Shaping a minibinder for ATP synthase subunit delta

The surface this binder covers on cyanobacterial ATP synthase subunit delta is mostly helical, with adjoining loops and a short strand off to one side. It mixes aliphatic and aromatic side chains with several acidic ones. The binder is a 64-residue miniprotein with two helices, rich in arginine.

Target sequence: MATTQLEVQKIASRYAKALFDHVLGLDGGSVGETTQNLMAWFGVLAEVLADHPELVAFLNNPTVDGTQKLNMIGDSFKAETVAMLPPFLKLVAENDRLSMLPAIGQQFCALVDEAKRIKDAYVTVPIELTKTLAARFETRLKEAFELSDVRLHVTVDPDVIAGAIVRIGDQLIDGSAAGKLRQISKQVG

Starting binder: LLGGKSIGEIRREQARAAARRRIAAYRAFLRLIRNLNQSGVLTPRQYRSRARHYRRKVRELQKI

Co-folded model of the target and the binder:
Amino acid sequence: MATTQLEVQKIASRYAKALFDHVLGLDGGSVGETTQNLMAWFGVLAEVLADHPELVAFLNNPTVDGTQKLNMIGDSFKAETVAMLPPFLKLVAENDRLSMLPAIGQQFCALVDEAKRIKDAYVTVPIELTKTLAARFETRLKEAFELSDVRLHVTVDPDVIAGAIVRIGDQLIDGSAAGKLRQISKQVG
Amino acid sequence: LLGGKSIGEIRREQARAAARRRIAAYRAFLRLIRNLNQSGVLTPRQYRSRARHYRRKVRELQKI
């Protein structure tokens, strides 16, 4: 039975979404370590399969059942790198869909890219931001973190002497006068 | 304030983390092609060629 490219994309999308939602939940609701490790694994998989048609032929070979393919793959990708990979591959293999793994990976990586492009940023400033200054912060943050969008959550704290302190994800940017001086120092040195 | 890291330092740390993730993934695929050679799916020539290629990619990433 021939599966069309459109049908492959629809099926792959369902697997990718299910995996992404689960792994995002493991990372606390935003893209974290588990999600990024899995994205890197799918990225390398796509590269490897593009370079090596004999591996594509292996995945597509109907005379090798999903369990046999999984045994050859599973030992290579033990949970040391990504905890969800073995049970996910087992699920895909049980449905005889390992040949769709490149499409699943493509859709998964697209979901991760989309999620990484939208982040919440918590900004602490000494005085209330004007609309113009808030837009400037958004632009700088989008450029620095390669985001399509950022949700600013502003707190005013008069004890901040100059500039701003920004938390985005689990990273902190010290945009204060002291932070900028340290940054210039490192660029020179 | 988590050490007052600059944006430049954050980007370099992100690049190193991304490199480490890719290294781990390439090493997993090096194990895969070894297993496929042992099972007869790849010839020894295919295995040696692929292994050399991905070992080189790992070495390049280790410089980051």

All structures and outcomes here are computed predictions, and none has been tested experimentally. Each variant is built on the current lead, meaning the best design so far, and compared with it. Substitutions are always in the binder.

What's the verdict on R21L? Prediction: unfavourable, with much weaker binding. In the starting design, R21 on the binder's first helix forms a salt bridge with target E33 and lies against Q36 and N37. Leucine can neither pair with a charge nor hydrogen-bond through its side chain, so it probably suits this polar patch poorly. The variant has no reliable bound structure to inspect.

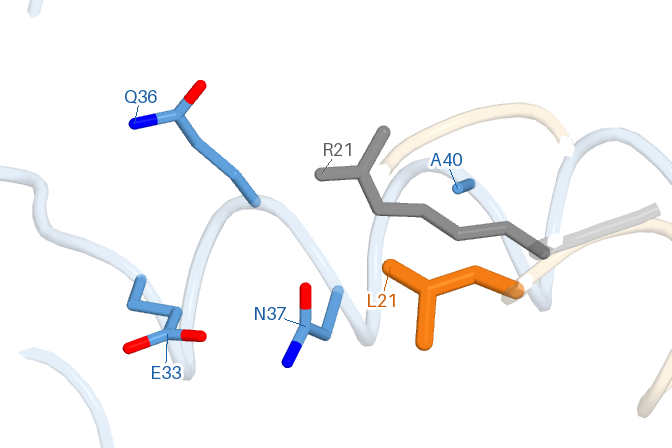
R21L beside target E33, Q36, N37 and A40, with the old side chain in gray, the new one in orange and target residues in blue. The close-ups each come from a single predicted structure, whose polar contacts are dashed; only those that persist from model to model count as bonds in the text.

Does A25L compromise recognition of the target? Prediction: yes, severely. Binder A25, one turn further along, rests its methyl group against target V44. With leucine there, no convincing binding arrangement emerges. Both side chains are hydrophobic, so the likely problem is size: an alanine can mark a place where two helices approach too closely for anything bigger.

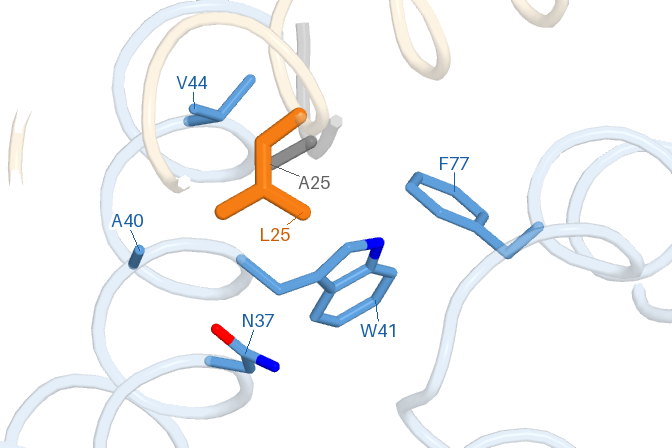
A25L with target N37, A40, W41, V44 and F77.

Is the R50I variant worse at binding than the current lead? Prediction: no, it's better. R50, on the binder's second helix, touches and hydrogen-bonds to target H52 and forms a salt bridge with E54. Isoleucine gives up the polar bonds but still leans on H52. On the first helix, binder F29 shifts from target W41, V44 and L45 toward L55, while A25 picks up W41 and R22 picks up V44. A compact hydrophobic group may let the binder seat better than a long, flexible arginine does. R50I is carried forward.

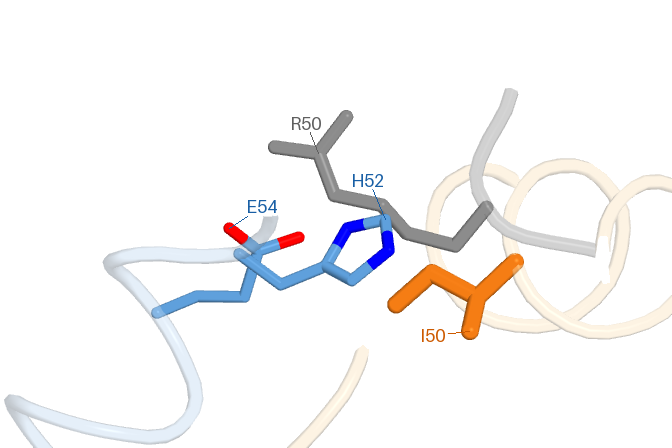
R50I next to target H52 and E54.

What does R21L do to the interaction now that I50 is in place? Prediction: it loosens it greatly. In this lead, R21 touches target Q36 and N37 without the E33 salt bridge, and leucine touches the same residues. Farther away, binder S39 loses target M72. These contacts do little to explain so large a drop, but the result on both backgrounds suggests that arginine's charge or polarity matters here.

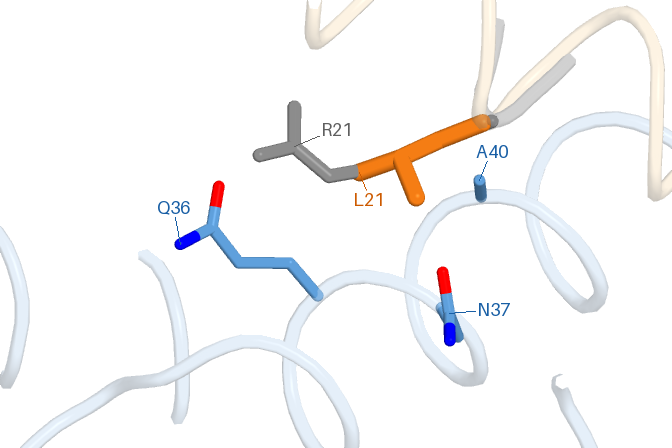
R21L near target Q36, N37 and A40.

Do L1M and A28Q together make the binder bind better? Prediction: yes, binding goes up. At the binder's tip, L1 lies against target F137 and R140 in the current lead, whereas methionine finds no lasting partner. On the first helix, Q28 keeps alanine's contact with target F77, and its longer, polar side chain may suit the edge of a hydrophobic patch. The binder also shifts, with I10 leaving target F145 and A25 leaving W41. The contacts offer no clear cause, and neither substitution can take the credit alone. Both join the lead.

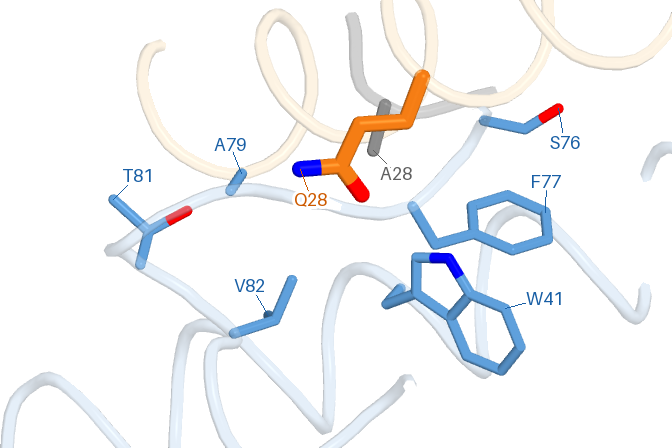
A28Q among target W41, S76, F77, A79, T81 and V82.

What's the verdict on I33F? Prediction: favourable, as binding improves. Binder I33, on the first helix, only grazes target L55. Phenylalanine settles against both V48 and L55, probably filling hydrophobic space that isoleucine leaves open. Elsewhere, binder I10 gains target I173, and binder N35 hydrogen-bonds to D75. I33F is kept, so the lead now carries L1M, A28Q, I33F and R50I.

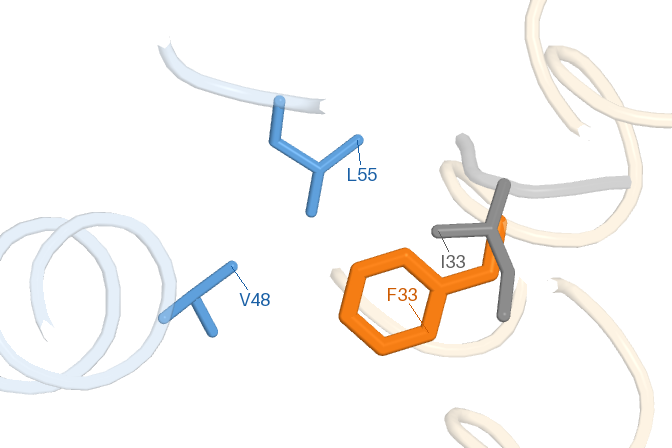
I33F facing target V48 and L55.

Does L32K compromise recognition? Prediction: yes, badly. Binder L32 nestles against target I73, S76 and F77, and its backbone hydrogen-bonds to S76. Lysine instead lies along M72 and D75, forming a salt bridge with D75 and a hydrogen bond to the N71 backbone. Binder Y54 gains a hydrogen bond to target D51, but Q28, F29 and R31 lose their packing against target A79, F77 and S76, respectively. The new polar bonds apparently cannot repay the loss of a hydrophobic anchor.

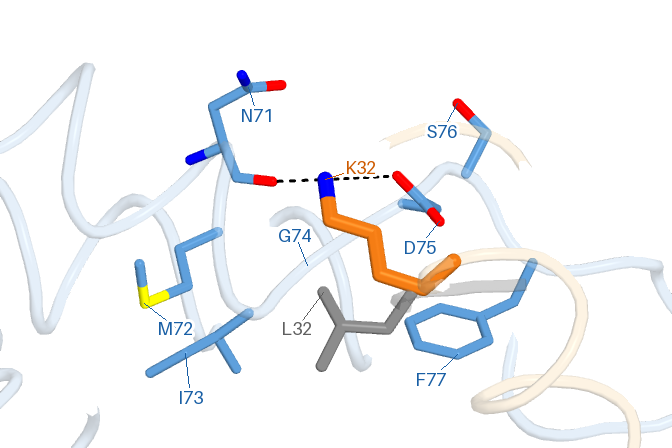
L32K along the target segment from N71 to F77.

Is R22Q worse at binding than the current lead? Prediction: no, they're comparable. Binder R22 lies across target V44 and forms a salt bridge with E47, while the shorter, neutral glutamine only brushes A40, V44 and E47. The bridge seems dispensable, perhaps because binder Y26 and K57 also engage E47. The lead keeps R22.

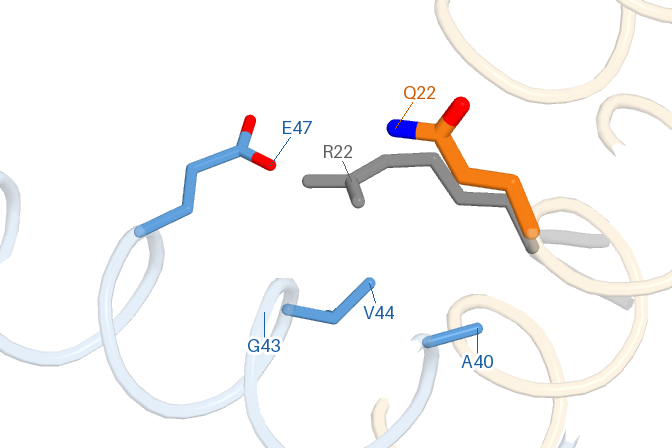
R22Q with target A40, G43, V44 and E47.

What does I7M do to the interaction? Prediction: nothing notable, and the interaction holds. I7, near the start of the first helix, skims target A144 and I184, and methionine makes no persistent contact. Nearby, binder K5 loses its backbone hydrogen bond with target L172, I10 leaves I173, and R11 lets go of the A144 backbone, while R21 gains a hydrogen bond to Q36. This end of the binder seems to contribute little, and the lead is unchanged.

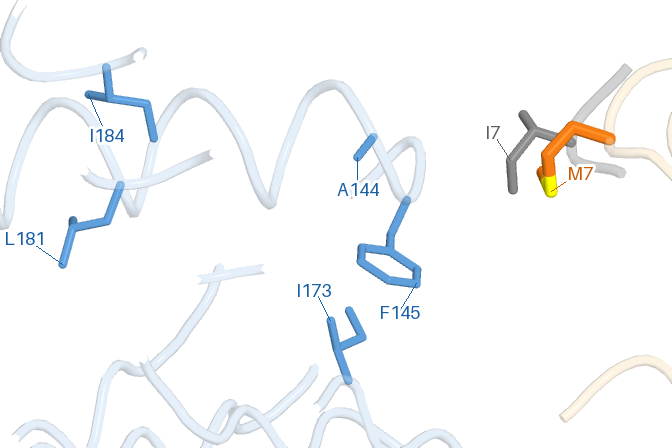
I7M near target A144, F145, I173, L181 and I184.

Does combining Y26H with F29V improve binding? Prediction: no, it binds far worse. Binder Y26 rests on target V44 and E47 and hydrogen-bonds to E47, whereas histidine retains only V44. Binder F29 spans target W41, V44, L45 and F77, but valine reaches just V44 and V48. The neighbours rearrange too, with binder Q28 gaining a hydrogen bond to target W41 and N35 losing one to D75. Shrinking both aromatic residues probably leaves the centre of the interface underfilled, though their shares of the loss cannot be separated.

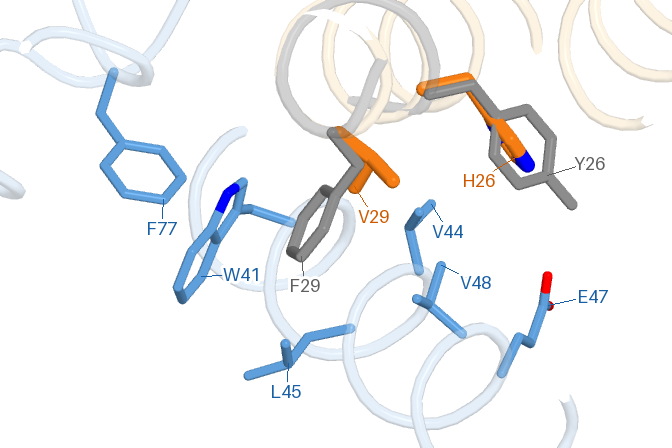
F29V and Y26H with target W41, V44, L45, E47, V48 and F77.

What's the verdict on L32F? Prediction: neutral, with binding about the same. Phenylalanine preserves leucine's contacts with target I73 and F77 and the backbone hydrogen bond to S76. It trades packing on S76 for F58, while binder L42 loses target E54. Set beside L32K, this suggests that the site needs a hydrophobic side chain but is flexible about its shape. L32 stays.

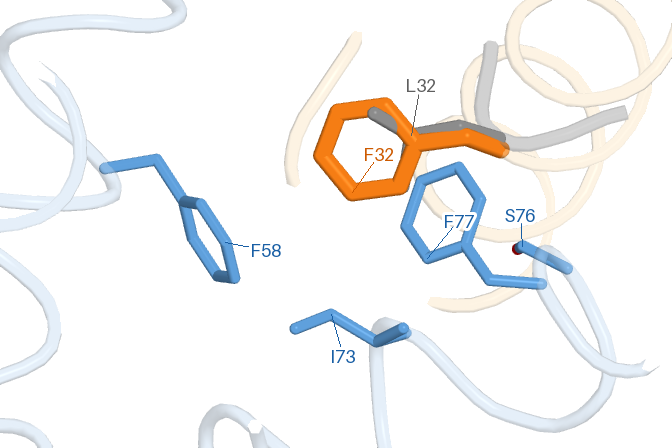
L32F among target F58, I73, S76 and F77.

Do I7L and I50F compromise recognition? Prediction: no, it is essentially unaffected. Binder L7 sits against target A144 and F145, where isoleucine makes only glancing contact with A144 and I184. F50 keeps isoleucine's target partners, H52 and E54, and adds L55. Binder Q46 and Y54 gain hydrogen bonds to target E54 and D51, respectively, but binder L42 loses E54 and L55. The larger ring may simply take over space from L42. Neither substitution is adopted.

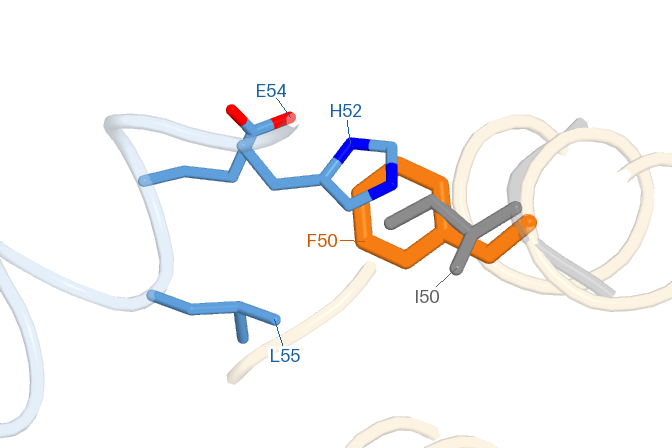
I50F against target H52, E54 and L55.

Is F29R worse at binding than the current lead? Prediction: yes, far worse. Binder F29 occupies the hydrophobic patch formed by target W41, V44, L45 and F77, and the arginine variant has no dependable bound structure. Burying a charge there would mean stripping away its water with little compensation, which is the likely cause. Tested alone, this substitution shows how sensitive position 29 is in the model.

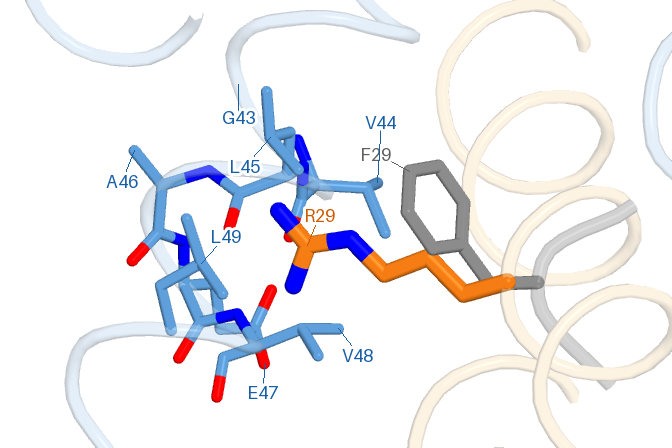
F29R, with the variant superimposed on the earlier design's pose, beside target residues G43 to L49.

What do G4N and L36V do to the interaction? Prediction: they loosen it. G4, in the binder's opening loop, skirts target L172, I173 and D174, and asparagine finds no stable contact. L36, late in the first helix, presses against target F58 and M72, while the shorter valine just reaches M72. Binder S39 and V41 also lose M72 and F58, respectively. Weaker hydrophobic packing is a plausible cause, and valine is a poorer helix former than leucine, but G4N could contribute too.

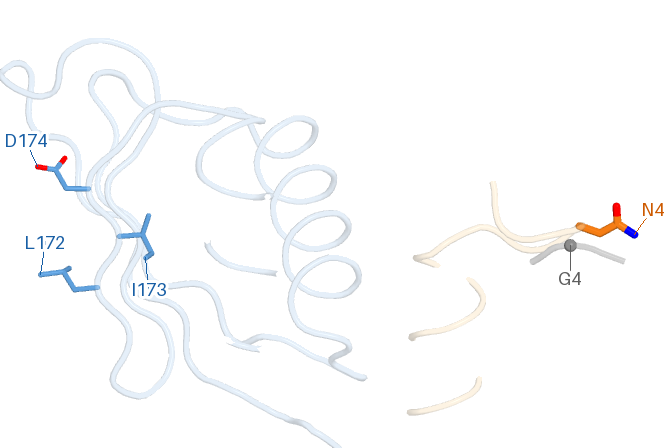
G4N beside target L172, I173 and D174.

Does A25E make the binder bind better? Prediction: no, it binds much worse. Glutamate keeps alanine's contact with target V44 and adds A40, placing a charge against nonpolar side chains. Binder K5 and I10 also detach from the target strand at Q171 to I173. With both leucine and glutamate faring so poorly at position 25, lack of room is the simplest shared explanation.

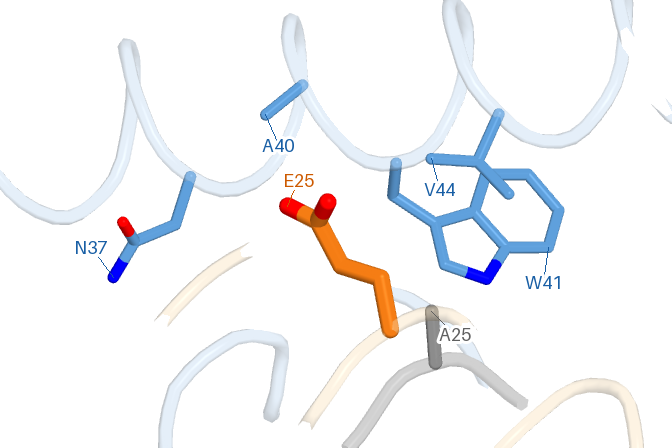
A25E with target N37, A40, W41 and V44.

What's the verdict on Q46L? Prediction: neutral, with no real change in binding. Q46, early in the binder's second helix, has only a light contact with target E54. Leucine sits more fully against it, while binder L42 loses E54 and Q28 loses A79. A hydrophobic side chain probably has little to gain beside an acidic residue, and the lead keeps Q46.

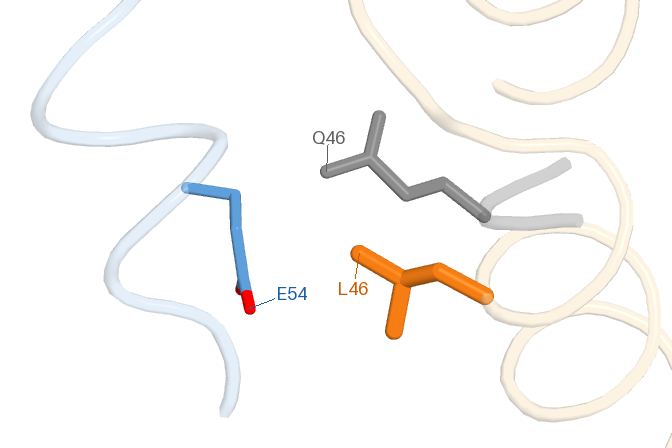
Q46L next to target E54.

Does G3D compromise recognition? Prediction: no, recognition holds. G3, in the binder's opening loop, brushes target L172, and aspartate brushes D174 and G175 instead. Binder Q28 again loses target A79. The loop is probably mobile enough to accommodate a negative charge even near an acidic residue. The lead is unchanged.

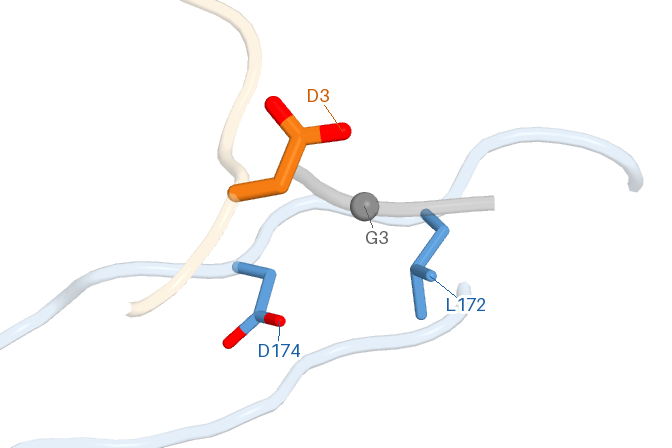
G3D near target L172 and D174.

Is the variant with L2F and I7A worse at binding than the current lead? Prediction: no, they're comparable. Binder L2 has marginal contact with target L172, as I7 does with A144 and I184, and neither replacement keeps a consistent partner. Binder K5 and I10 come away from the target strand, just as with A25E. Losing those contacts costs little here, which suggests that the trouble with A25E lies around position 25 itself. Neither substitution is kept.

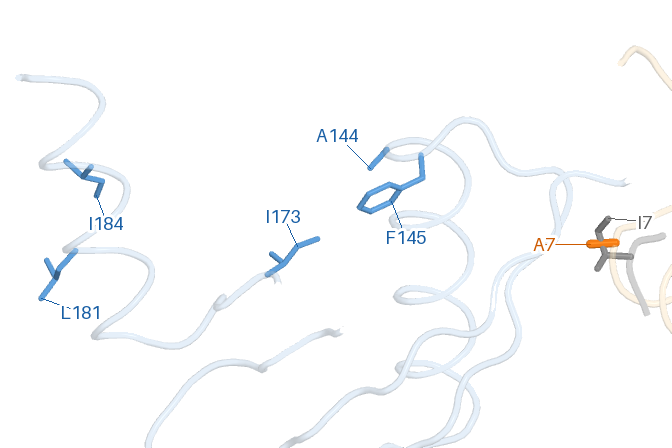
I7A near target A144, F145, I173, L181 and I184.

The best design overall carries L1M, A28Q, I33F and R50I. It is predicted to bind far better than the starting design, and its interface is modelled with confidence.

Final binder: MLGGKSIGEIRREQARAAARRRIAAYRQFLRLFRNLNQSGVLTPRQYRSIARHYRRKVRELQKI

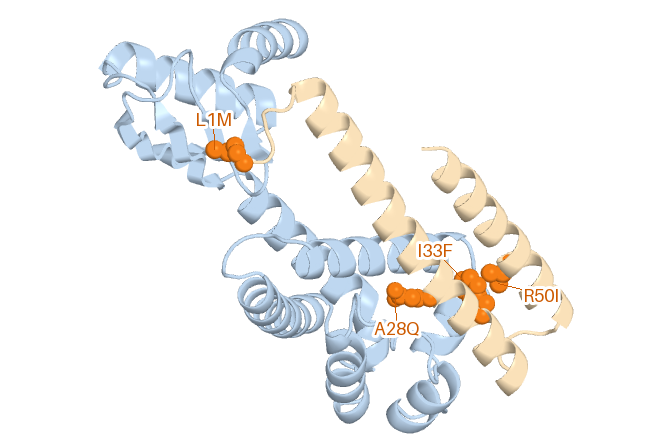
The whole final complex, with the target in pale blue, the binder in pale orange and side chains that differ from the start as orange spheres.

The predictions favour a binder whose first helix lays a hydrophobic face across the target. Binder F29 covers target W41, V44, L45 and F77, F33 reaches V48 and L55, and leucine or phenylalanine at position 32 meets I73 and F77. L36 against target F58 and M72, and Y26 against V44 and E47, look worth preserving, although each was changed only alongside another residue. Binder position 25 favours a small side chain, and position 21 favours arginine over leucine beside target E33, Q36 and N37. On the second helix, isoleucine at position 50 does better than arginine beside target H52.

Binder positions 2, 3, 7, 22 and 46 appear tolerant, with little to gain from the substitutions tried. What the predictions advise against is bulk at position 25, leucine at 21, shrinking the central aromatic pair, and charge at 29 or 32, even when that charge finds a salt bridge.